# Designing a nanobody against a phage head closure protein

Our target is the phage head closure protein from Hyphomicrobiales.

Here is its sequence: MTVFFIDPGRFRAPLALDVADLEPDGAGGLTGGWTETASFYGRVEPVAAGPRFAGDQFLEDTTHRITIRHRADVKAGMRLRKAGRHFAILSVHDPDESGRYLVCLAREEQL

And here is our starting nanobody, numbered sequentially along the chain: EVQLVESGGGLVQAGGSLRLSCVASGIFSANSPMAWYRQPPGNERDWVATILFEITKYADSVKGRFTVSRDNAKNTLYLQMNSLEPEDTATYYCWDYKKKIWGQGTLVTVSS

Predicted structure:
Amino acid sequence: MTVFFIDPGRFRAPLALDVADLEPDGAGGLTGGWTETASFYGRVEPVAAGPRFAGDQFLEDTTHRITIRHRADVKAGMRLRKAGRHFAILSVHDPDESGRYLVCLAREEQL
Amino acid sequence: EVQLVESGGGLVQAGGSLRLSCVASGIFSANSPMAWYRQPPGNERDWVATILFEITKYADSVKGRFTVSRDNAKNTLYLQMNSLEPEDTATYYCWDYKKKIWGQGTLVTVSS
């Protein structure tokens, strides 16, 4: 694991944290609703394009790395939203185990 | 080709517990919601619980008694059922919302 250099002065992207409602629609699907539970600033960085080796599914699916100040309410399965862009959170970890930051590996959703 | 297989059903007395398993023959998508449904005898399938990563949602009739969980390394979805009541008698199915596939079901019978 590589220690990630973090400059909180670069946390300039306004982000909303959304939780899926997970309500069935009665036809074998979900209603697709989301509820905003928090908003905060972070840094949104695209992951460089290129081949990935097998063995880490999250690396294969990841399009962006989103870094925020540490908080207890961010989990995989939630979504970060920046304006009209949606980033499904695939994993969340404390990059230096200091309790100061979280790194979210995320996939930007497409139609 | 991809299949879901439920197990762990059986006969249990009211107040008892069972743990159901649903094993996928393929790899679960990391962000695919999964669910448990149940079909009481002579009735339609009813939603029981949904899970996406660590986020869960339950039908009101099972809140506090049932817990859904998943182990992605084992491609397995679980349903822990506590404080079972006769009205929980049903065939229990797992459902993959993205792949739109059902398992074959496992029968749970709760006697009074």

Every structure and binding effect we discuss is computed, and none has been measured.

## Round 1: L52V

We begin in the binder's CDR2 loop with L52V, which is predicted to impair binding. Leucine rests against the target's L22 and G77, while valine reaches only L22. Both are hydrophobic, so the likely problem is length: valine is a carbon shorter. The starting design remains our baseline, the best design so far.

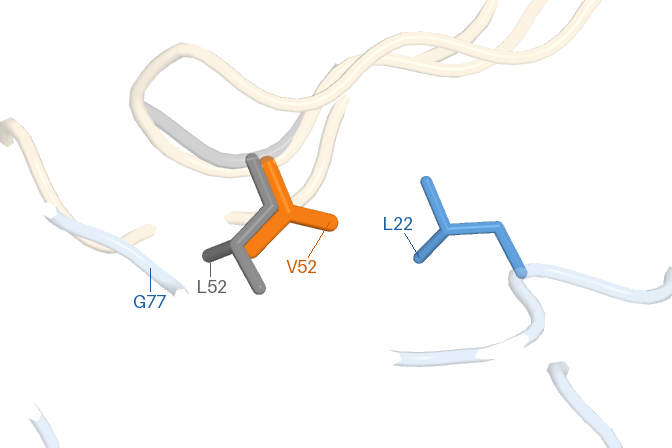
L52V beside target L22 and G77, with the old side chain gray, the new one orange and the target's residues blue. Dashes in these pictures mark polar contacts in a single prediction; the text follows the consensus of the predictions, so the two can differ.

## Round 2: E54D

With E54D, also in CDR2, predicted affinity hardly moves. Glutamate only grazes the target's K75 and A76, and the shorter aspartate makes no lasting contact, so there seems little to lose. Elsewhere, binder I55 leaves target M78, and binder K98 comes near the similarly charged target R107. We keep glutamate.

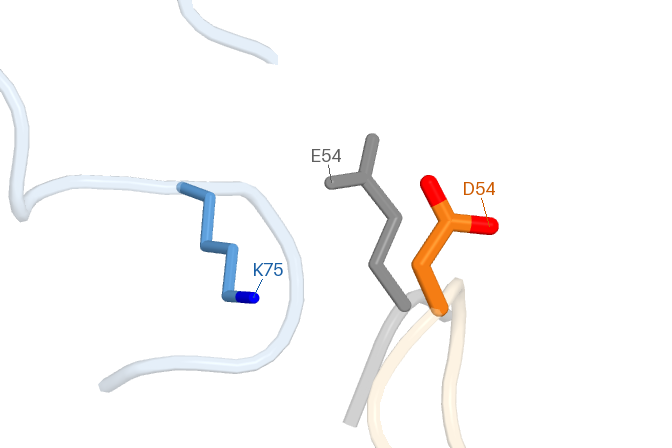
E54D, shown with target K75.

## Round 3: Y97R

Now we move to CDR3 for Y97R, and predicted affinity falls sharply. Tyrosine lies against the target's G28, G29 and L30; with arginine, the binder has no reliable placement. Glycines leave a loop's backbone exposed, and a flat ring probably covers that surface better than a flexible, charged chain.

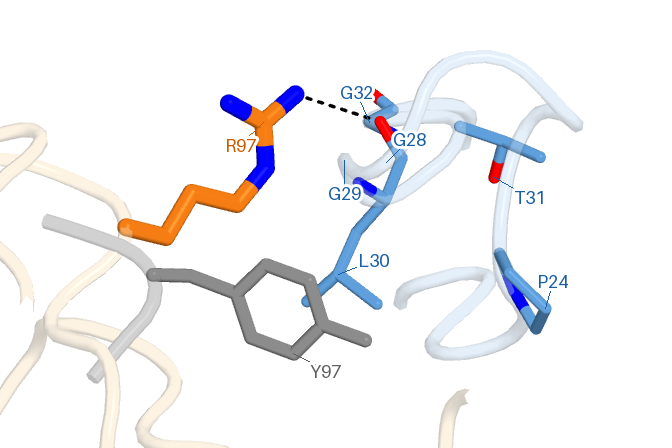
Y97R with target P24, G28, G29, L30, T31 and G32.

## Round 4: F53S

Back in CDR2, F53S leaves predicted binding about the same. Phenylalanine touches the target's F58, A76, G77 and L90, and serine keeps only A76. Binder L52 also loses target G77. But notice the neighbor: binder E54 settles against target A76, and their backbones form a hydrogen bond. That may offset the lost packing. The baseline stands.

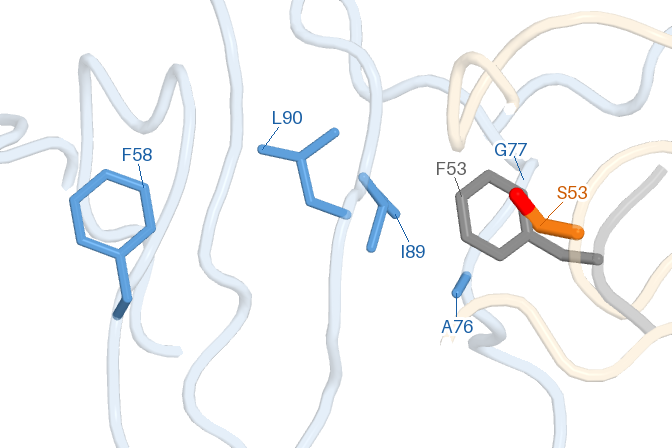
F53S among target F58, A76, G77, I89 and L90.

## Round 5: I55P

The CDR2 substitution I55P is predicted to impair binding severely. Isoleucine nestles against the target's L22, G77 and M78, whereas proline yields no convincing complex. Proline has less reach and restricts the backbone, so it may disturb both the packing and the loop's shape.

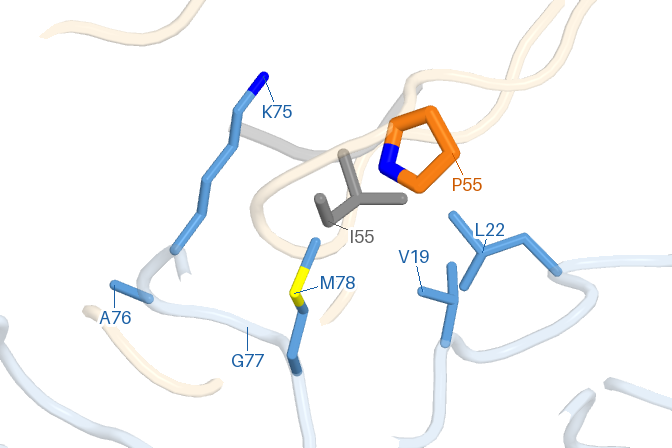
I55P laid onto the earlier design's pose, with target V19, L22, K75, A76, G77 and M78.

## Round 6: P33L

What about P33L, in CDR1? Predicted affinity decreases. Either residue touches the target's L30, but with leucine, binder A30 loses contact with target F58. Perhaps proline's compact, rigid ring holds CDR1 in a shape that suits the target.

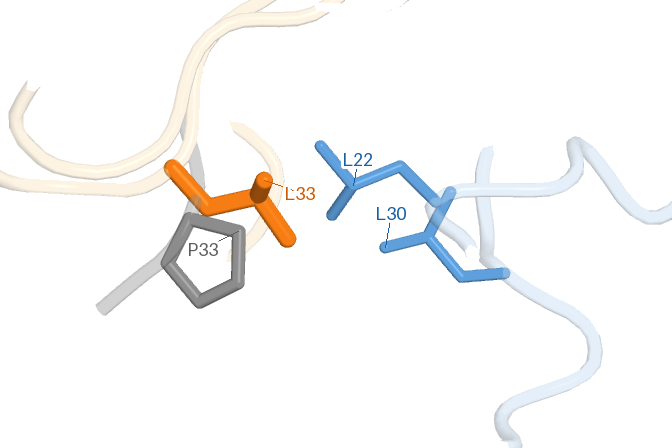
P33L next to target L22 and L30.

## Round 7: T56I

T56I, in CDR2, makes no appreciable difference to predicted affinity. Threonine just brushes the target's L22, and isoleucine finds no consistent partner, which suggests this side chain contributes little. Binder K57 gains a hydrogen bond to the backbone of target D21, without evident benefit. Threonine stays.

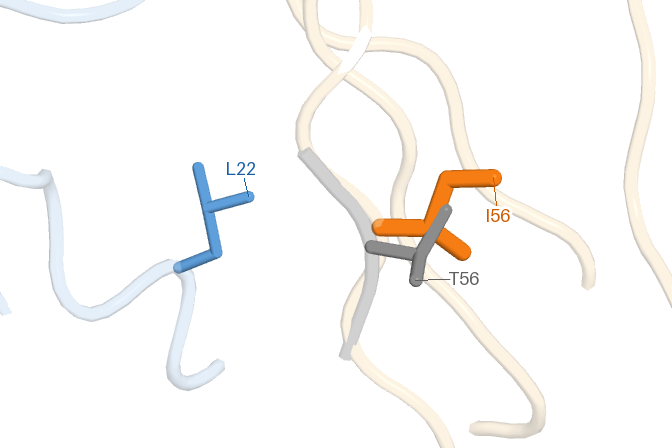
T56I, shown with target L22.

## Round 8: T50Y

With T50Y, at the start of CDR2, predicted affinity falls steeply. Threonine sits against the target's L22, and the tyrosine variant cannot be placed with confidence. We have no new contacts to inspect, but a reasonable inference is that the ring is too large for this space.

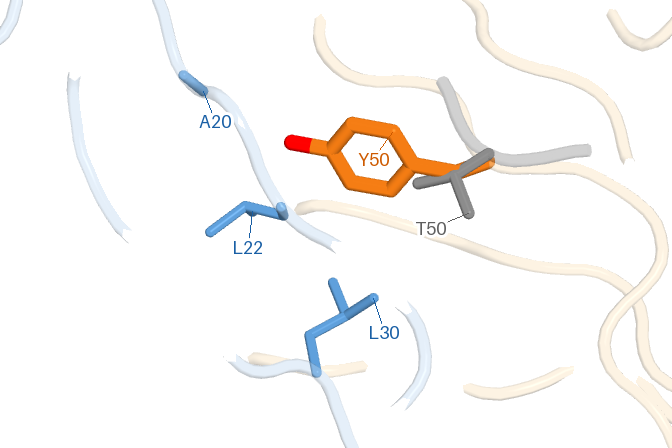
T50Y near target A20, L22 and L30.

## Round 9: K57L

At the other end of CDR2, K57L is predicted to impair binding greatly. Lysine forms a salt bridge with the target's E23. Leucine has no charge to offer that glutamate, and no dependable bound arrangement emerges. The charge pair may help orient the binder.

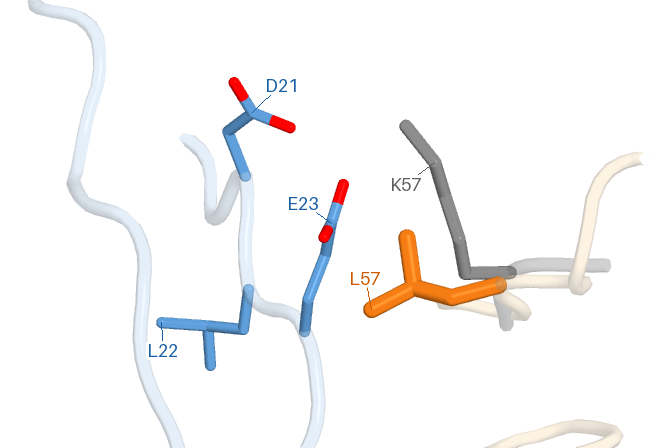
K57L alongside target D21, L22 and E23.

## Round 10: L52P

We return to binder position 52 with L52P, and predicted affinity decreases drastically. Leucine contacts the target's L22 and G77; with proline, it is unclear how the binder would sit. Like valine, proline lacks leucine's reach, and its backbone constraint may explain the heavier penalty.

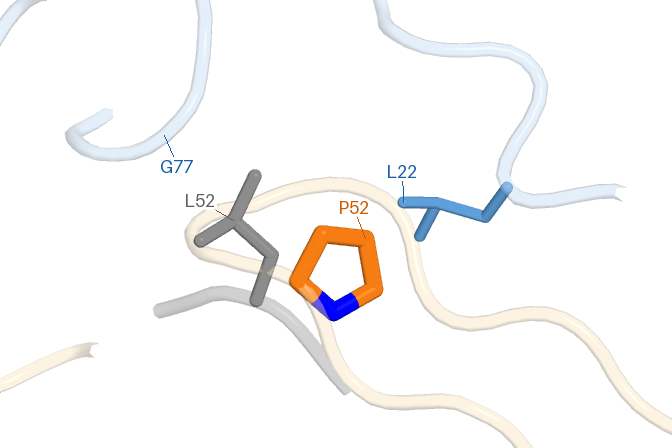
L52P laid onto the earlier design's pose, with target L22 and G77.

## Round 11: F53I

Next comes F53I, which is predicted to improve binding. Isoleucine gives up the target's F58 but holds on to A76, G77 and L90. Meanwhile, binder E54 gains packing and a backbone hydrogen bond with target A76.

Remember that serine allows the same bond but sacrifices G77 and L90. Isoleucine's advantage seems to be that it permits the bond while keeping that hydrophobic packing. We carry F53I forward as the baseline.

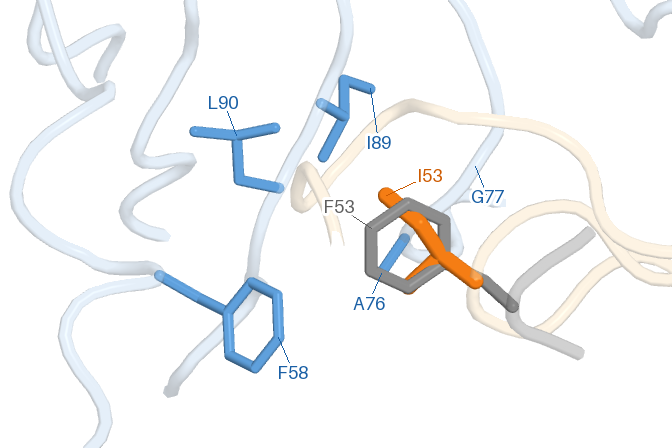
F53I among target F58, A76, G77, I89 and L90.

## Round 12: K57R

Adding K57R leaves predicted affinity essentially level. In this baseline, lysine pairs with the target's E23, leans on L22 and hydrogen-bonds to the backbone of D21. Arginine does all the same things. New contacts, from binder A30 to target Q57 and binder I53 to target F58, bring no clear gain. Set beside K57L, this suggests that positive charge is what matters. We keep lysine.

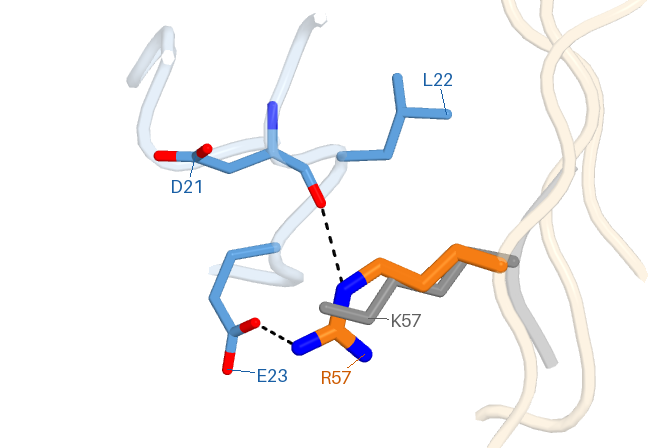
K57R alongside target D21, L22 and E23.

## Round 13: T50I

With T50I, predicted affinity rises. Threonine touches only the target's L22, while isoleucine reaches P24 as well. Isoleucine branches near the backbone just as threonine does, but it is a little longer and entirely nonpolar. It plausibly fills a hydrophobic space that tyrosine would overfill. Our baseline becomes T50I+F53I.

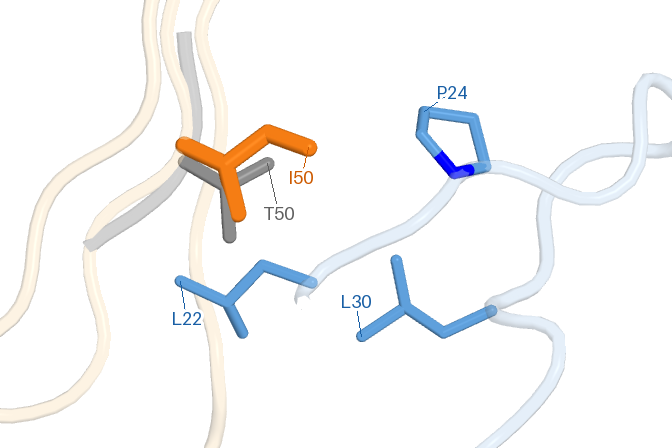
T50I near target L22, P24 and L30.

## Round 14: Y97E

In CDR3, Y97E is predicted to impair binding. Glutamate keeps tyrosine's contacts with the target's G29 and L30 and adds a hydrogen bond to the L30 backbone, but loses G28. Binder E54 also loses its backbone bond to target A76.

There are gains elsewhere: binder N31 hydrogen-bonds to target E109, and binder Y37 and I50 meet target G28 and L30, respectively. Apparently these cannot replace what is lost with the ring. Neither charged replacement matches tyrosine.

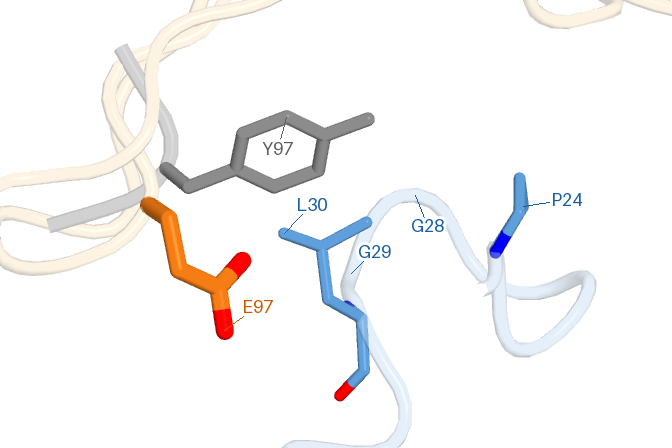
Y97E with target P24, G28, G29 and L30.

## Round 15: I53E

Predicted affinity falls with the CDR2 substitution I53E. Glutamate still touches the target's A76 and G77 but no longer L90, while binder E54 picks up target K75. A carboxylate is probably a poor replacement for isoleucine beside this nonpolar patch, where it would have to shed water to pack closely.

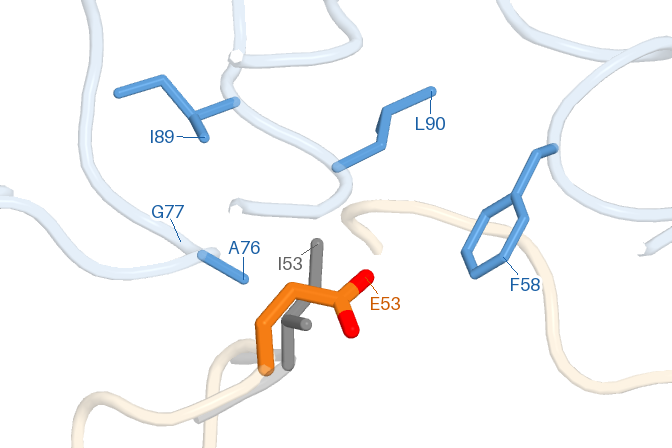
I53E among target F58, A76, G77, I89 and L90.

## Round 16: L52M

Now consider L52M: predicted affinity decreases markedly. In this baseline, leucine touches only the target's L22. Methionine touches D21 too, but the whole binder shifts. Binder I53 comes away from target A76 and L90, and binder P33 trades target L30 for L22.

Binder N31 bonds to the backbone of target A76, and binder I50 reaches target L30, without making up the loss. Since valine, proline and methionine all fare worse, leucine's particular shape seems to matter.

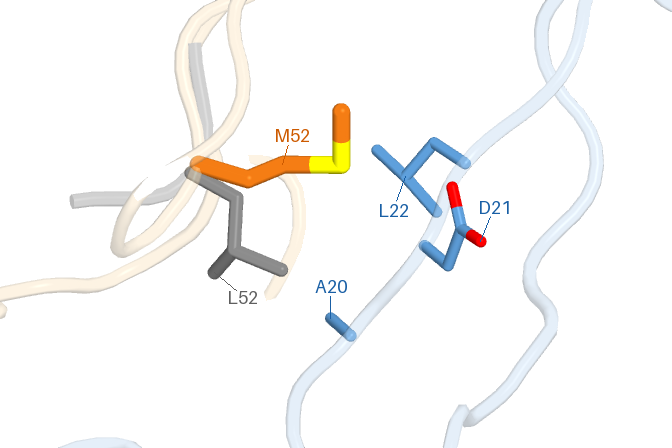
L52M with the old binder laid onto the new pose, showing target A20, D21 and L22.

## Round 17: E54Y

E54Y, in CDR2, is predicted to impair binding substantially. Glutamate rests on the target's A76, with a hydrogen bond between their backbones. With tyrosine, the binder adopts a different pose, and the new residue meets target V19 instead. Although a backbone bond needs no particular side chain, a bulky ring may not fit the arrangement that supports it.

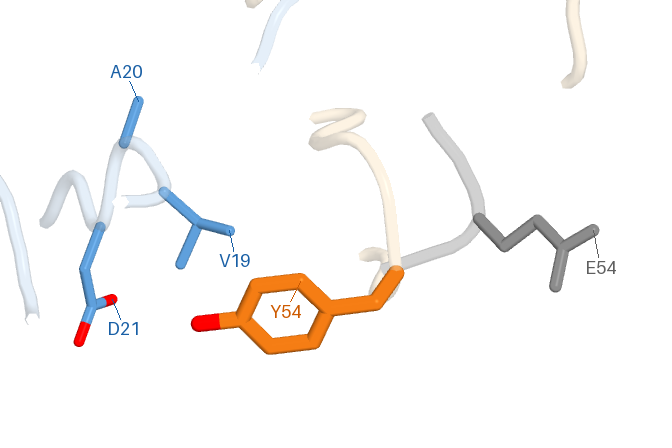
E54Y with the old binder laid onto the new pose, showing target V19, A20 and D21.

## Round 18: P33L

We revisit P33L, now on the T50I+F53I baseline, and predicted affinity falls again. Leucine preserves the contact with target L30, and binder N31 gains a hydrogen bond to target E109, but binder L52 and I55 both lose target L22. The losses differ from those in round 6, yet both cases suggest that replacing this proline unsettles packing elsewhere.

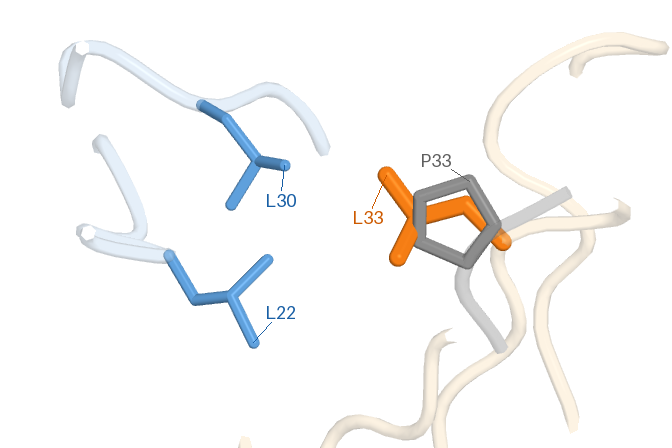
P33L next to target L22 and L30.

## The design we end with

The best design overall is T50I+F53I, with predicted affinity far above that of the start. Confidence in its modelled interface is moderate.

Here is its sequence: EVQLVESGGGLVQAGGSLRLSCVASGIFSANSPMAWYRQPPGNERDWVAIILIEITKYADSVKGRFTVSRDNAKNTLYLQMNSLEPEDTATYYCWDYKKKIWGQGTLVTVSS

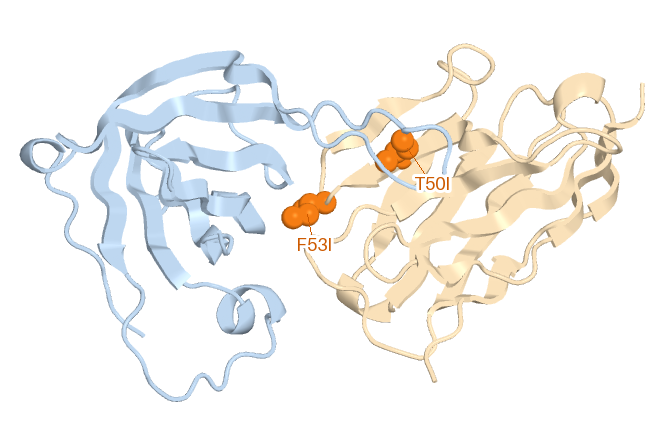
The whole final complex, with the target pale blue, the binder pale orange and the side chains changed by T50I+F53I as orange spheres.

## What this target wants from a binder

The predictions favor a CDR2 with medium-sized, branched hydrophobic side chains. Binder I50, L52 and I55 gather around the target's L22, with I50 extending to P24 and I55 to K75, G77 and M78. Binder I53 covers target A76, G77 and L90 while letting its neighbor E54 bond to the A76 backbone.

Around that core, they favor a positive charge at binder position 57, lysine or arginine, facing target E23. They also favor tyrosine at 97, over target G28 through L30, and proline at 33, beside target L30. Binder W47 and W95 contact target P24 and G28, respectively, though no round tests them.

What should we avoid? On the binder, the predictions argue against bulky rings at 50 and 54, proline at 52 and 55, glutamate at 53, either charge at 97, and losing the charge at 57. Even mild replacements for L52 are disfavored. The modelled gains come from modest adjustments of hydrophobic shape that preserve the existing fit.